# Fitting a nanobody to the strands and loops of a bacterial cupin

A protein surface that mixes charged and oily side chains poses a difficult chemical problem. A binder has to cover the nonpolar patches while supplying partners for the polar groups that it cuts off from water. The site considered here, on a bacterial cupin domain-containing protein, was such a surface, and the binder was a nanobody (VHH) of 126 residues. All the structures and binding outcomes that follow were computed, and none was measured.

Target sequence: MGEWANVVSEKNVPMRHTPWGGEIHWLTFPAVTDSPYLTSGILKIYPGQGHEPHIHQDSEEIILILEGTGIHRYILEDGAEKAFEVNPGDVLWMDRGQLHSTGNYSNGILKVFVVYTHRDIEPL

Starting nanobody: QVQLVESGGGLVQAGGSLRLSCAVSGRTDDILIDGWFRQAPGKEREFVAGITRRSGTTYVADSAKGRFTISRDNAKNSVYLQMDSLKPEDTALYYCAAEAAGSVPSGGLFSNFAYWGQGTQVTVSS

Modelled complex:
């Protein structure tokens, strides 16, 4: 057992810019915690920006909307698209390999908490 | 399936105000966002403002912030664009548009609008 943080605050971890218009603070992450199964972070998406459609082949994803309004889209196995407006308190779930995107449809910040079922998820 | 009919365009002097209306009809179950775009002669169509159906959250393009306000009347199934402090550069054909489920995001701004009206002309004289 190494020395790990059991309580992690956004203000005490590095911010990283995303290439698609946002900020990520990784919270449960190998440099901070030693979870064998999870990565989590706080993501802030700038107005009118969002992650382009992507998948996580080996990870499920949960997103909790903390602040702001977004549009979330995903593609089902049969090719059908689902799309939803998402607001504070909404929880999104994506299975492994599901094509999905979330974008900020407002002039304010879209703030979310993300969890991946993978120890060291990188963007993609 | 979804019909959008704009009204309220016209000629107005710089500094004046104008209110555009868009009547939305047909099968509207899957509409997520109502919006306004504009196109000036020789220029590409650009996004002006949008409003979400569930929460009524608005997004206004930088060129219109502080001057234009989008709103929606659910009872009338209508979308409005209030335009104040108009400038000659606001002269354009204004389109009502709707984004619905089944559109794939193109990775940019609000570029996934599937339904469009025929447009209403706004002309701002100096």
């Amino acid at each position: 057992m190494g020395e790990w943080a059991n309580v992690v605050s956004e203000k005490n971890v590095p911010m990283r810019h995303t290439p698609w218009g946002g900020e990520i603070h990784w919270l449960t992450f190998p440099a901070v915690t030693d979870s064998p199964y999870l990565t989590s972070g706080i993501l802030k998406i700038y107005p009118g920006q969002g992650h382009e459609p992507h998948i996580h082949q080996d990870s499920e994803e949960i997103i909790l909307i903390l602040e702001g309004t977004g549009i979330h889209r995903y593609i089902l196995e049969d090719g059908a698209e689902k799309a939803f407006e998402v607001n504070p308190g909404d929880v999104l779930w994506m299975d492994r390999g599901q094509l999905h995107s979330t974008g900020n449809y407002s002039n304010g910040i879209l703030k979310v908490f993300v969890v991946y079922t993978h120890r060291d998820i990188e963007p993609l | 399936q979804v019909q959008l009919v704009e009204s309220g365009g016209g000629l107005v002097q710089a500094g004046g105000s104008l209110r555009l209306s868009c009547a939305v009809s047909g099968r509207t179950d899957d509409i997520l966002i109502d919006g306004w775009f504009r196109q000036a002669p020789g220029k590409e169509r650009e996004f002006v403002a949008g409003i979400t159906r569930r929460s009524g959250t608005t997004y206004v393009a930088d060129s219109a912030k502080g001057r234009f306000t989008i709103s929606r009347d659910n009872a009338k199934n209508s979308v409005y664009l209030q335009m104040d402090s108009l400038k000659p550069e606001d002269t354009a054909l204004y389109y009502c548009a709707a984004e619905a489920a089944g559109s794939v995001p193109s990775g940019g701004l609000f570029s996934n609008f599937a339904y469009w009206g025929q447009g209403t002309q706004v002309t701002v004289s100096s």

Residues are numbered sequentially along each chain, with no antibody numbering scheme. In the starting model, the binder's CDR2 gathered around the target's E85, while its CDR1 lay against target I71, A83 and Y105. CDR3 reached target R73, E81 and the loop containing G48. Each mutant was made from the best design so far, called the baseline, and compared with it for predicted binding. Only a mutant that scored above the baseline was carried forward.

1. The mutant combining G50P in CDR2 with F110Y in CDR3 scored far below the baseline. Binder G50 had only grazed target Y105, whereas F110 had rested against both G48 and Y105 of the target. The mutant could not be placed on the target with confidence, so it offered no new contacts to inspect. Proline may have distorted the CDR2 backbone, or the added hydroxyl may have been unwelcome in a packed spot, but the two effects could not be separated.

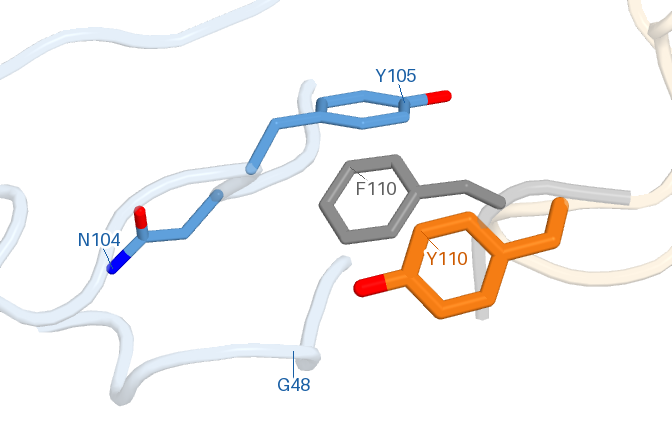
F110Y is shown near target G48, N104 and Y105, with the old side chain in gray, the new one in orange and the target's residues in blue. Only one of the repeated predictions is pictured each time, with dashes for its possible hydrogen bonds; the discussion ignores those that don't recur across predictions.

2. P105F, in CDR3, scored above the baseline and replaced it. The proline had packed only against target R73, and the phenylalanine kept that contact while reaching target P53. Elsewhere, binder L32 gained packing on target I71, and binder E99 and the backbone of L109 formed hydrogen bonds to target Y105. An aromatic ring can lie well against both arginine and proline, so the gain probably came from covering more surface, perhaps helped by a resettling of the loop.

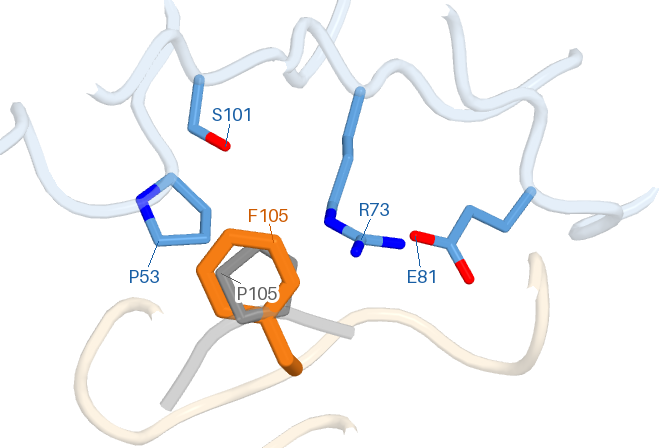
P105F is shown with target P53, R73, E81 and S101.

3. With G102L in CDR3, the design scored level with the baseline, and the mutation was not kept. The glycine's backbone hydrogen bond to target E81 gave way to glancing contacts between leucine and target E81 and K82. Binder S103 also lost its backbone bond to E81, while F105 gained one. The loop seemed to have traded one arrangement for an equivalent one, with little for the leucine to cover.

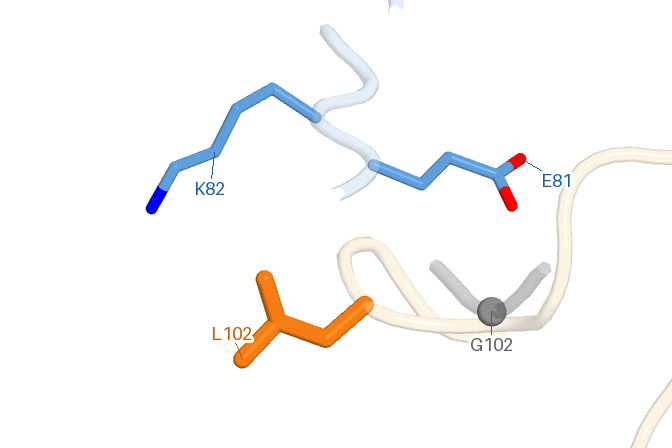
G102L is shown beside target E81 and K82.

4. R53S in CDR2 and L109I in CDR3 together scored about the same as the baseline, which stayed in place. Binder R53 had scarcely met target E85, and the serine formed a backbone hydrogen bond to it. Isoleucine at 109 still packed on target G48 and Y105, but lacked leucine's contacts with Q49 and G103 and its backbone bond to Y105. Binder E99 lost its bond to target Y105 too. The gain and losses may have cancelled, or each may have mattered little.

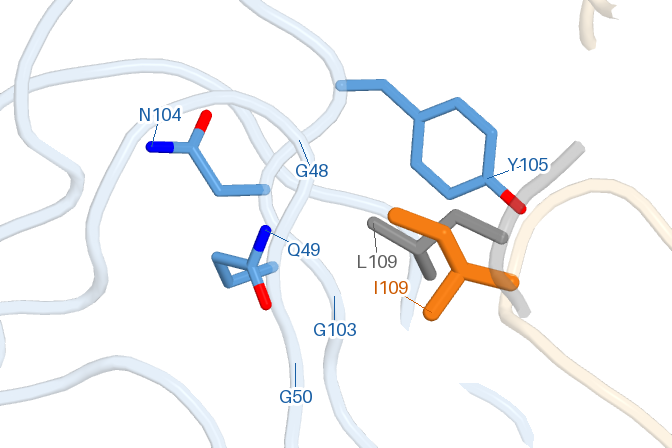
L109I is shown with target G48, Q49, G50, G103, N104 and Y105.

5. The triple mutant I33M, R54T and S103K, with a mutation in each CDR, scored neither above nor below the baseline and was set aside. Methionine at 33 kept the contact with target Y105 but lost I71, and lysine at 103 lost the backbone bond to target E81. Threonine at 54 gave up arginine's salt bridge to target D90, yet hydrogen-bonded to target E85 through both backbone and side chain. In this combination the salt bridge was dispensable, possibly because the hydroxyl provided another polar link.

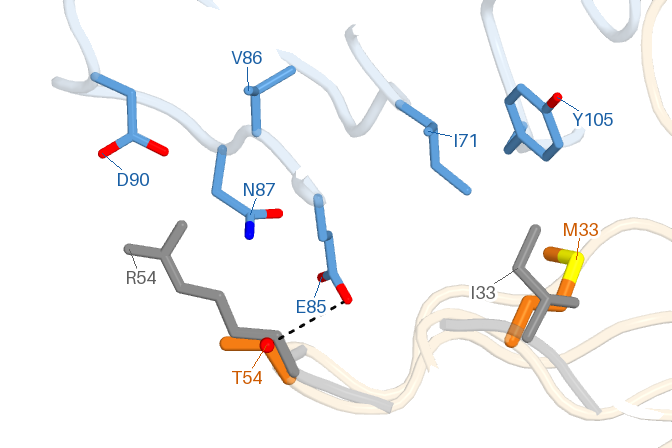
R54T and I33M are shown with target I71, E85, V86, N87, D90 and Y105.

6. Combining L32D in CDR1, S55G in CDR2 and G102E in CDR3 gave a mutant that scored far below the baseline. Binder L32 had covered target I71, A83 and F84, S55 had hydrogen-bonded to target E85 and N87, and the backbone of G102 had bonded to target E81. No reliable pose emerged for the mutant. Placing a carboxylate on a nonpolar patch, close to the acidic target E85, was a plausible cause, although the other two mutations could have contributed.

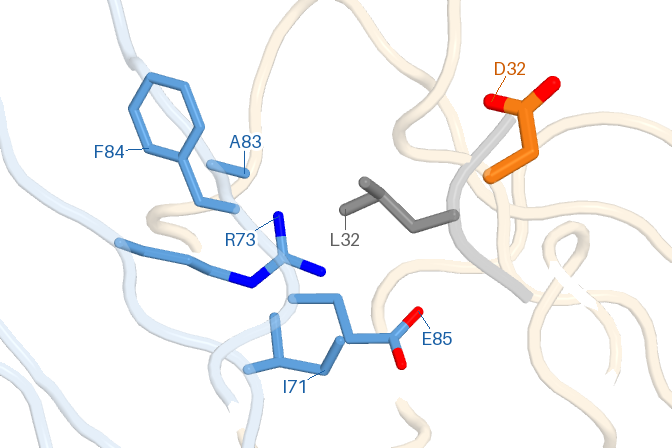
L32D is shown near target I71, R73, A83, F84 and E85, with the mutant laid onto the earlier design's pose.

7. Y59I in CDR2 with V104P in CDR3 scored above the baseline, and both mutations were carried forward. Isoleucine at 59 retained tyrosine's packing on target Y105, S106 and N107 but no longer reached P47 and G48. Valine at 104 had made no stable contact, and the proline only brushed target E81. Next door, binder F105 gained packing on target Y74 and a backbone bond to E81, while binder G102 and S103 lost their bonds to E81. Proline may have shaped the loop to seat the phenylalanine better, though neither mutation was tested alone.

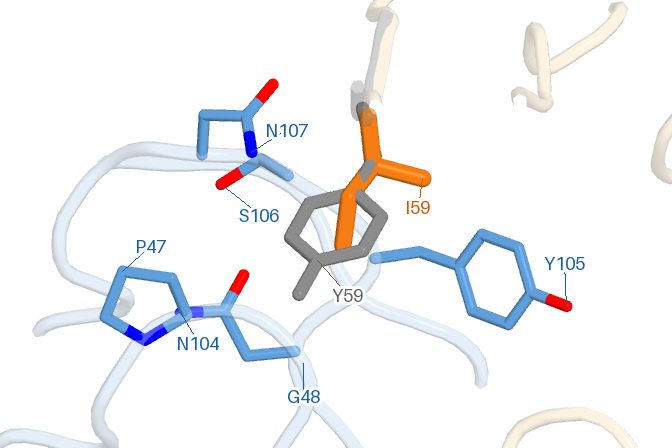
Y59I is shown with target P47, G48, N104, Y105, S106 and N107.

8. The CDR3 pair F105L and F110I scored below the baseline. Binder F105 had been nestled among target P53, R73, Y74, I75, E81 and H100. Leucine kept P53, R73 and I75 and touched L99, but lost the others, along with the backbone bond to E81. Isoleucine at 110 hardly reached target Y105, on which the phenylalanine had packed. Both replacements were still hydrophobic, suggesting that the size or flat shape of a ring mattered at one or both positions.

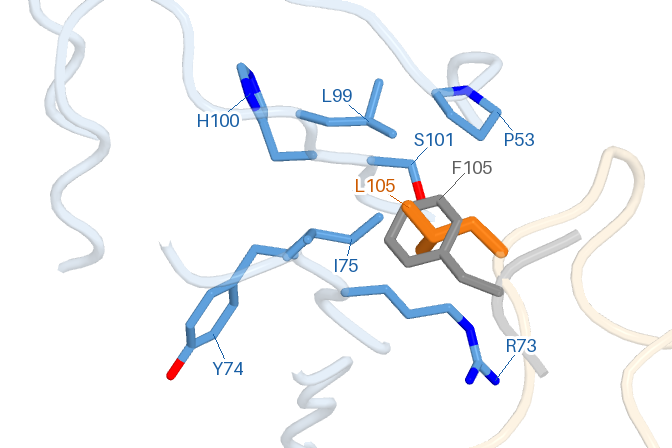
F105L is shown among target P53, R73, Y74, I75, L99, H100 and S101.

9. When T57I in CDR2 was paired with the CDR3 reversion P104V, the mutant scored far below the baseline. Binder T57 had hydrogen-bonded to target T69 and packed against T69 and S106, while P104 had only skimmed target E81. The mutant had no dependable binding position. Since earlier designs had tolerated valine at 104, suspicion fell more on replacing the hydroxyl at 57 with a bulkier nonpolar group, though this remained an inference.

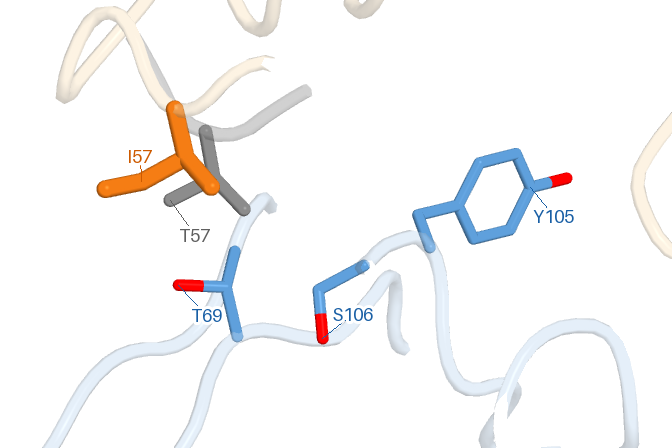
T57I is shown near target T69, Y105 and S106.

10. L32V in CDR1, S55A in CDR2 and G102D in CDR3 together scored above the baseline and became the new one. Valine at 32 kept the packing on target I71 and A83 and added E85. Alanine at 55 lost serine's side-chain bonds to target E85 and N87 but kept the backbone bond to E85, and aspartate at 102, like glycine, made only marginal contact with target E81. Binder T52 gained packing on target T69, F105 reached target S101, and the backbone of L109 bonded to target R73, while I59 lost touch with target N107. Smaller side chains may have allowed a closer fit, but no single mutation could be credited. The contrast with mutant 6 suggested that the nonpolar residue at 32 mattered more than keeping the hydroxyl at 55 or avoiding an acid at 102.

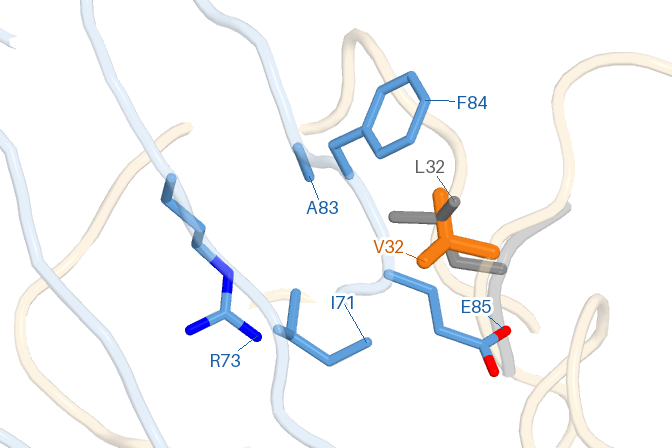
L32V is shown with target I71, R73, A83, F84 and E85.

11. On its own, R54L in CDR2 scored below the baseline. Leucine preserved the packing and the backbone hydrogen bond to target E85. It could not reproduce arginine's side-chain bond to the E85 backbone or its salt bridge to target D90. Nonpolar bulk appeared to be a poor substitute for a polar side chain beside these acidic residues.

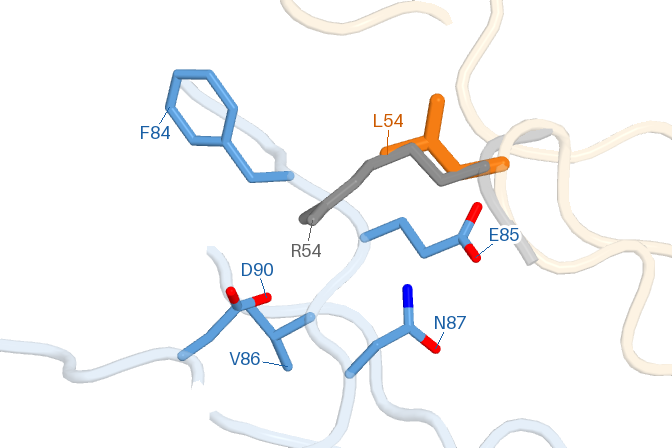
R54L is shown with target F84, E85, V86, N87 and D90.

12. R54A likewise scored below the baseline. Alanine kept the same contacts with target E85 as leucine and lost the same polar interactions, and binder V32 also slipped off target I71. Similar outcomes with a small and a large nonpolar residue pointed to missing polar contacts rather than crowding. That reading also fitted mutant 5, in which threonine had retained a side-chain hydrogen bond.

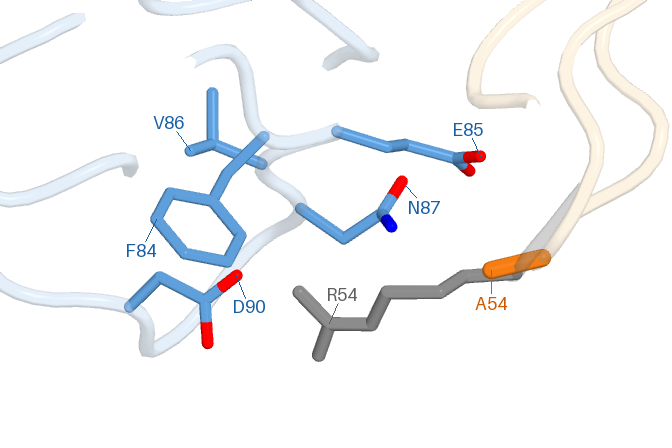
R54A is shown beside target F84, E85, V86, N87 and D90.

13. The single CDR2 mutation T52I scored far below the baseline. Binder T52 had packed against target T69 and E85 and hydrogen-bonded to E85, whereas the mutant yielded no trustworthy pose. Isoleucine is branched like threonine but is larger and has no hydroxyl. It probably deprived the carboxylate of a partner, crowded a tight space, or both.

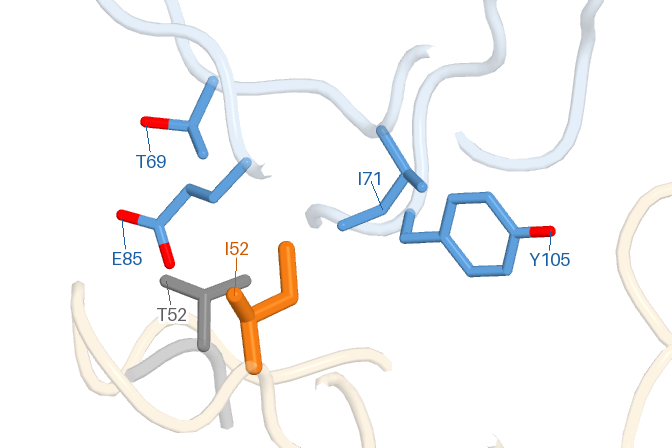
T52I is shown near target T69, I71, E85 and Y105.

14. Three CDR3 mutations, E99S, P104T and F105V, left the mutant scoring below the baseline. Serine at 99 lost the salt bridge to target R73, and threonine at 104 merely grazed target G79 and A80. Valine at 105 gave up the phenylalanine's broad contacts for a light touch on target G79 and E81. Binder V32 came away from target I71 and A83, and binder T52 from target T69. New contacts did appear: binder D102 formed a salt bridge with target K82, binder S103 made a backbone-to-backbone bond with target E81, and binder L109 packed on target I71. These apparently did not compensate, although the loss could not be assigned to one mutation.

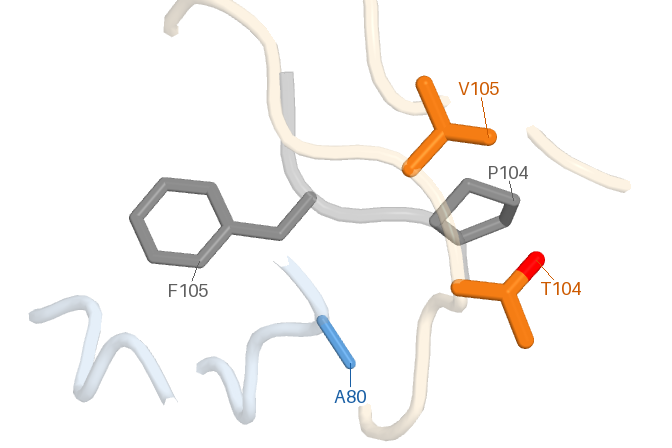
F105V and P104T are shown with target A80, with the old binder laid onto the new pose.

15. A mutant carrying R54K and T58S in CDR2 and S103F in CDR3 scored far below the baseline. Despite its positive charge, lysine at 54 made neither the salt bridge to target D90 nor the side-chain bond to the E85 backbone, keeping only its packing and its own backbone bond. Positions 58 and 103 barely met the target before or after. Binder V32 lost contact with target E85 and L109 lost its bond to target R73, while E99 regained one to target Y105. The missing arginine contacts echoed mutants 11 and 12, but the contacts did not explain why this drop was larger.

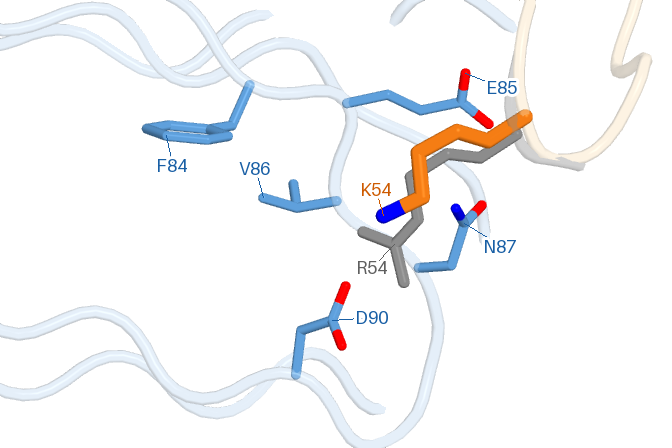
R54K is shown with target F84, E85, V86, N87 and D90.

16. D34T, in CDR1, scored above the baseline and was kept. Neither aspartate nor threonine made a lasting contact with the target, and the only other change was the loss of the backbone bond from binder L109 to target R73. The contacts therefore did not account for the gain. An indirect effect on the binder's loops or overall charge was possible.

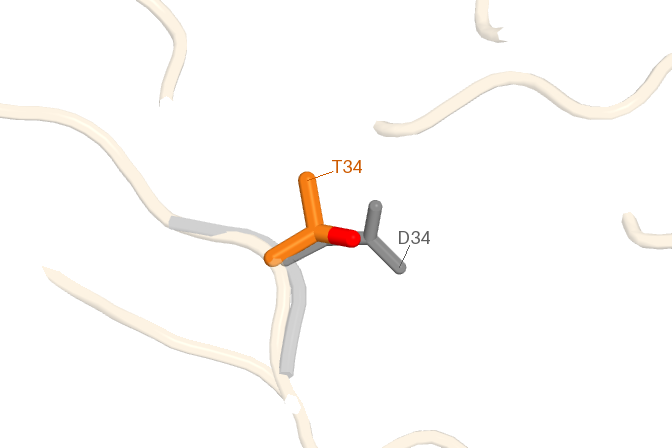
D34T is shown with no target residue close enough to be drawn.

Mutant 16 was the best design overall, carrying L32V, D34T, S55A, Y59I, G102D, V104P and P105F. In predicted binding it scored far above the starting nanobody, and its interface was modelled with confidence.

Final nanobody: QVQLVESGGGLVQAGGSLRLSCAVSGRTDDIVITGWFRQAPGKEREFVAGITRRAGTTIVADSAKGRFTISRDNAKNSVYLQMDSLKPEDTALYYCAAEAADSPFSGGLFSNFAYWGQGTQVTVSS

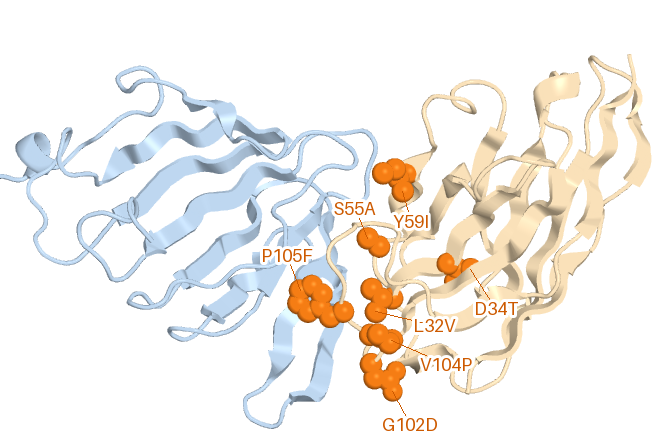
The whole final complex is shown with the target in pale blue, the binder in pale orange and the side chains that differ from the start as orange spheres.

For this target, the predictions favored a polar CDR2 built around target E85. Threonine at binder position 52 had the clearest support, and threonine at 57, bonded to target T69, had less direct evidence. Position 54 did well with arginine, which reached the E85 backbone and target D90. Threonine was tolerated there in one combination, but a positive charge alone did not appear sufficient. Position 55 could be as small as alanine, keeping its backbone bond to E85.

Around this polar center, the predictions favored well-fitted nonpolar side chains. Phenylalanine at binder position 105, preceded by proline, filled the region around target P53, R73, Y74 and I75, with binder E99 pairing with R73. Valine at 32 covered target I71 and A83, and binder I33, I59, L109 and F110 surrounded target Y105. Away from direct contact, threonine was preferred to aspartate at 34.

The predictions argued against isoleucine at binder position 52 and nonpolar residues at 54. On the weaker evidence of combined mutations, they also discouraged an acid at 32, isoleucine at 57, smaller aliphatic replacements for the rings at 105 and 110, and the pairing of proline at 50 with tyrosine at 110.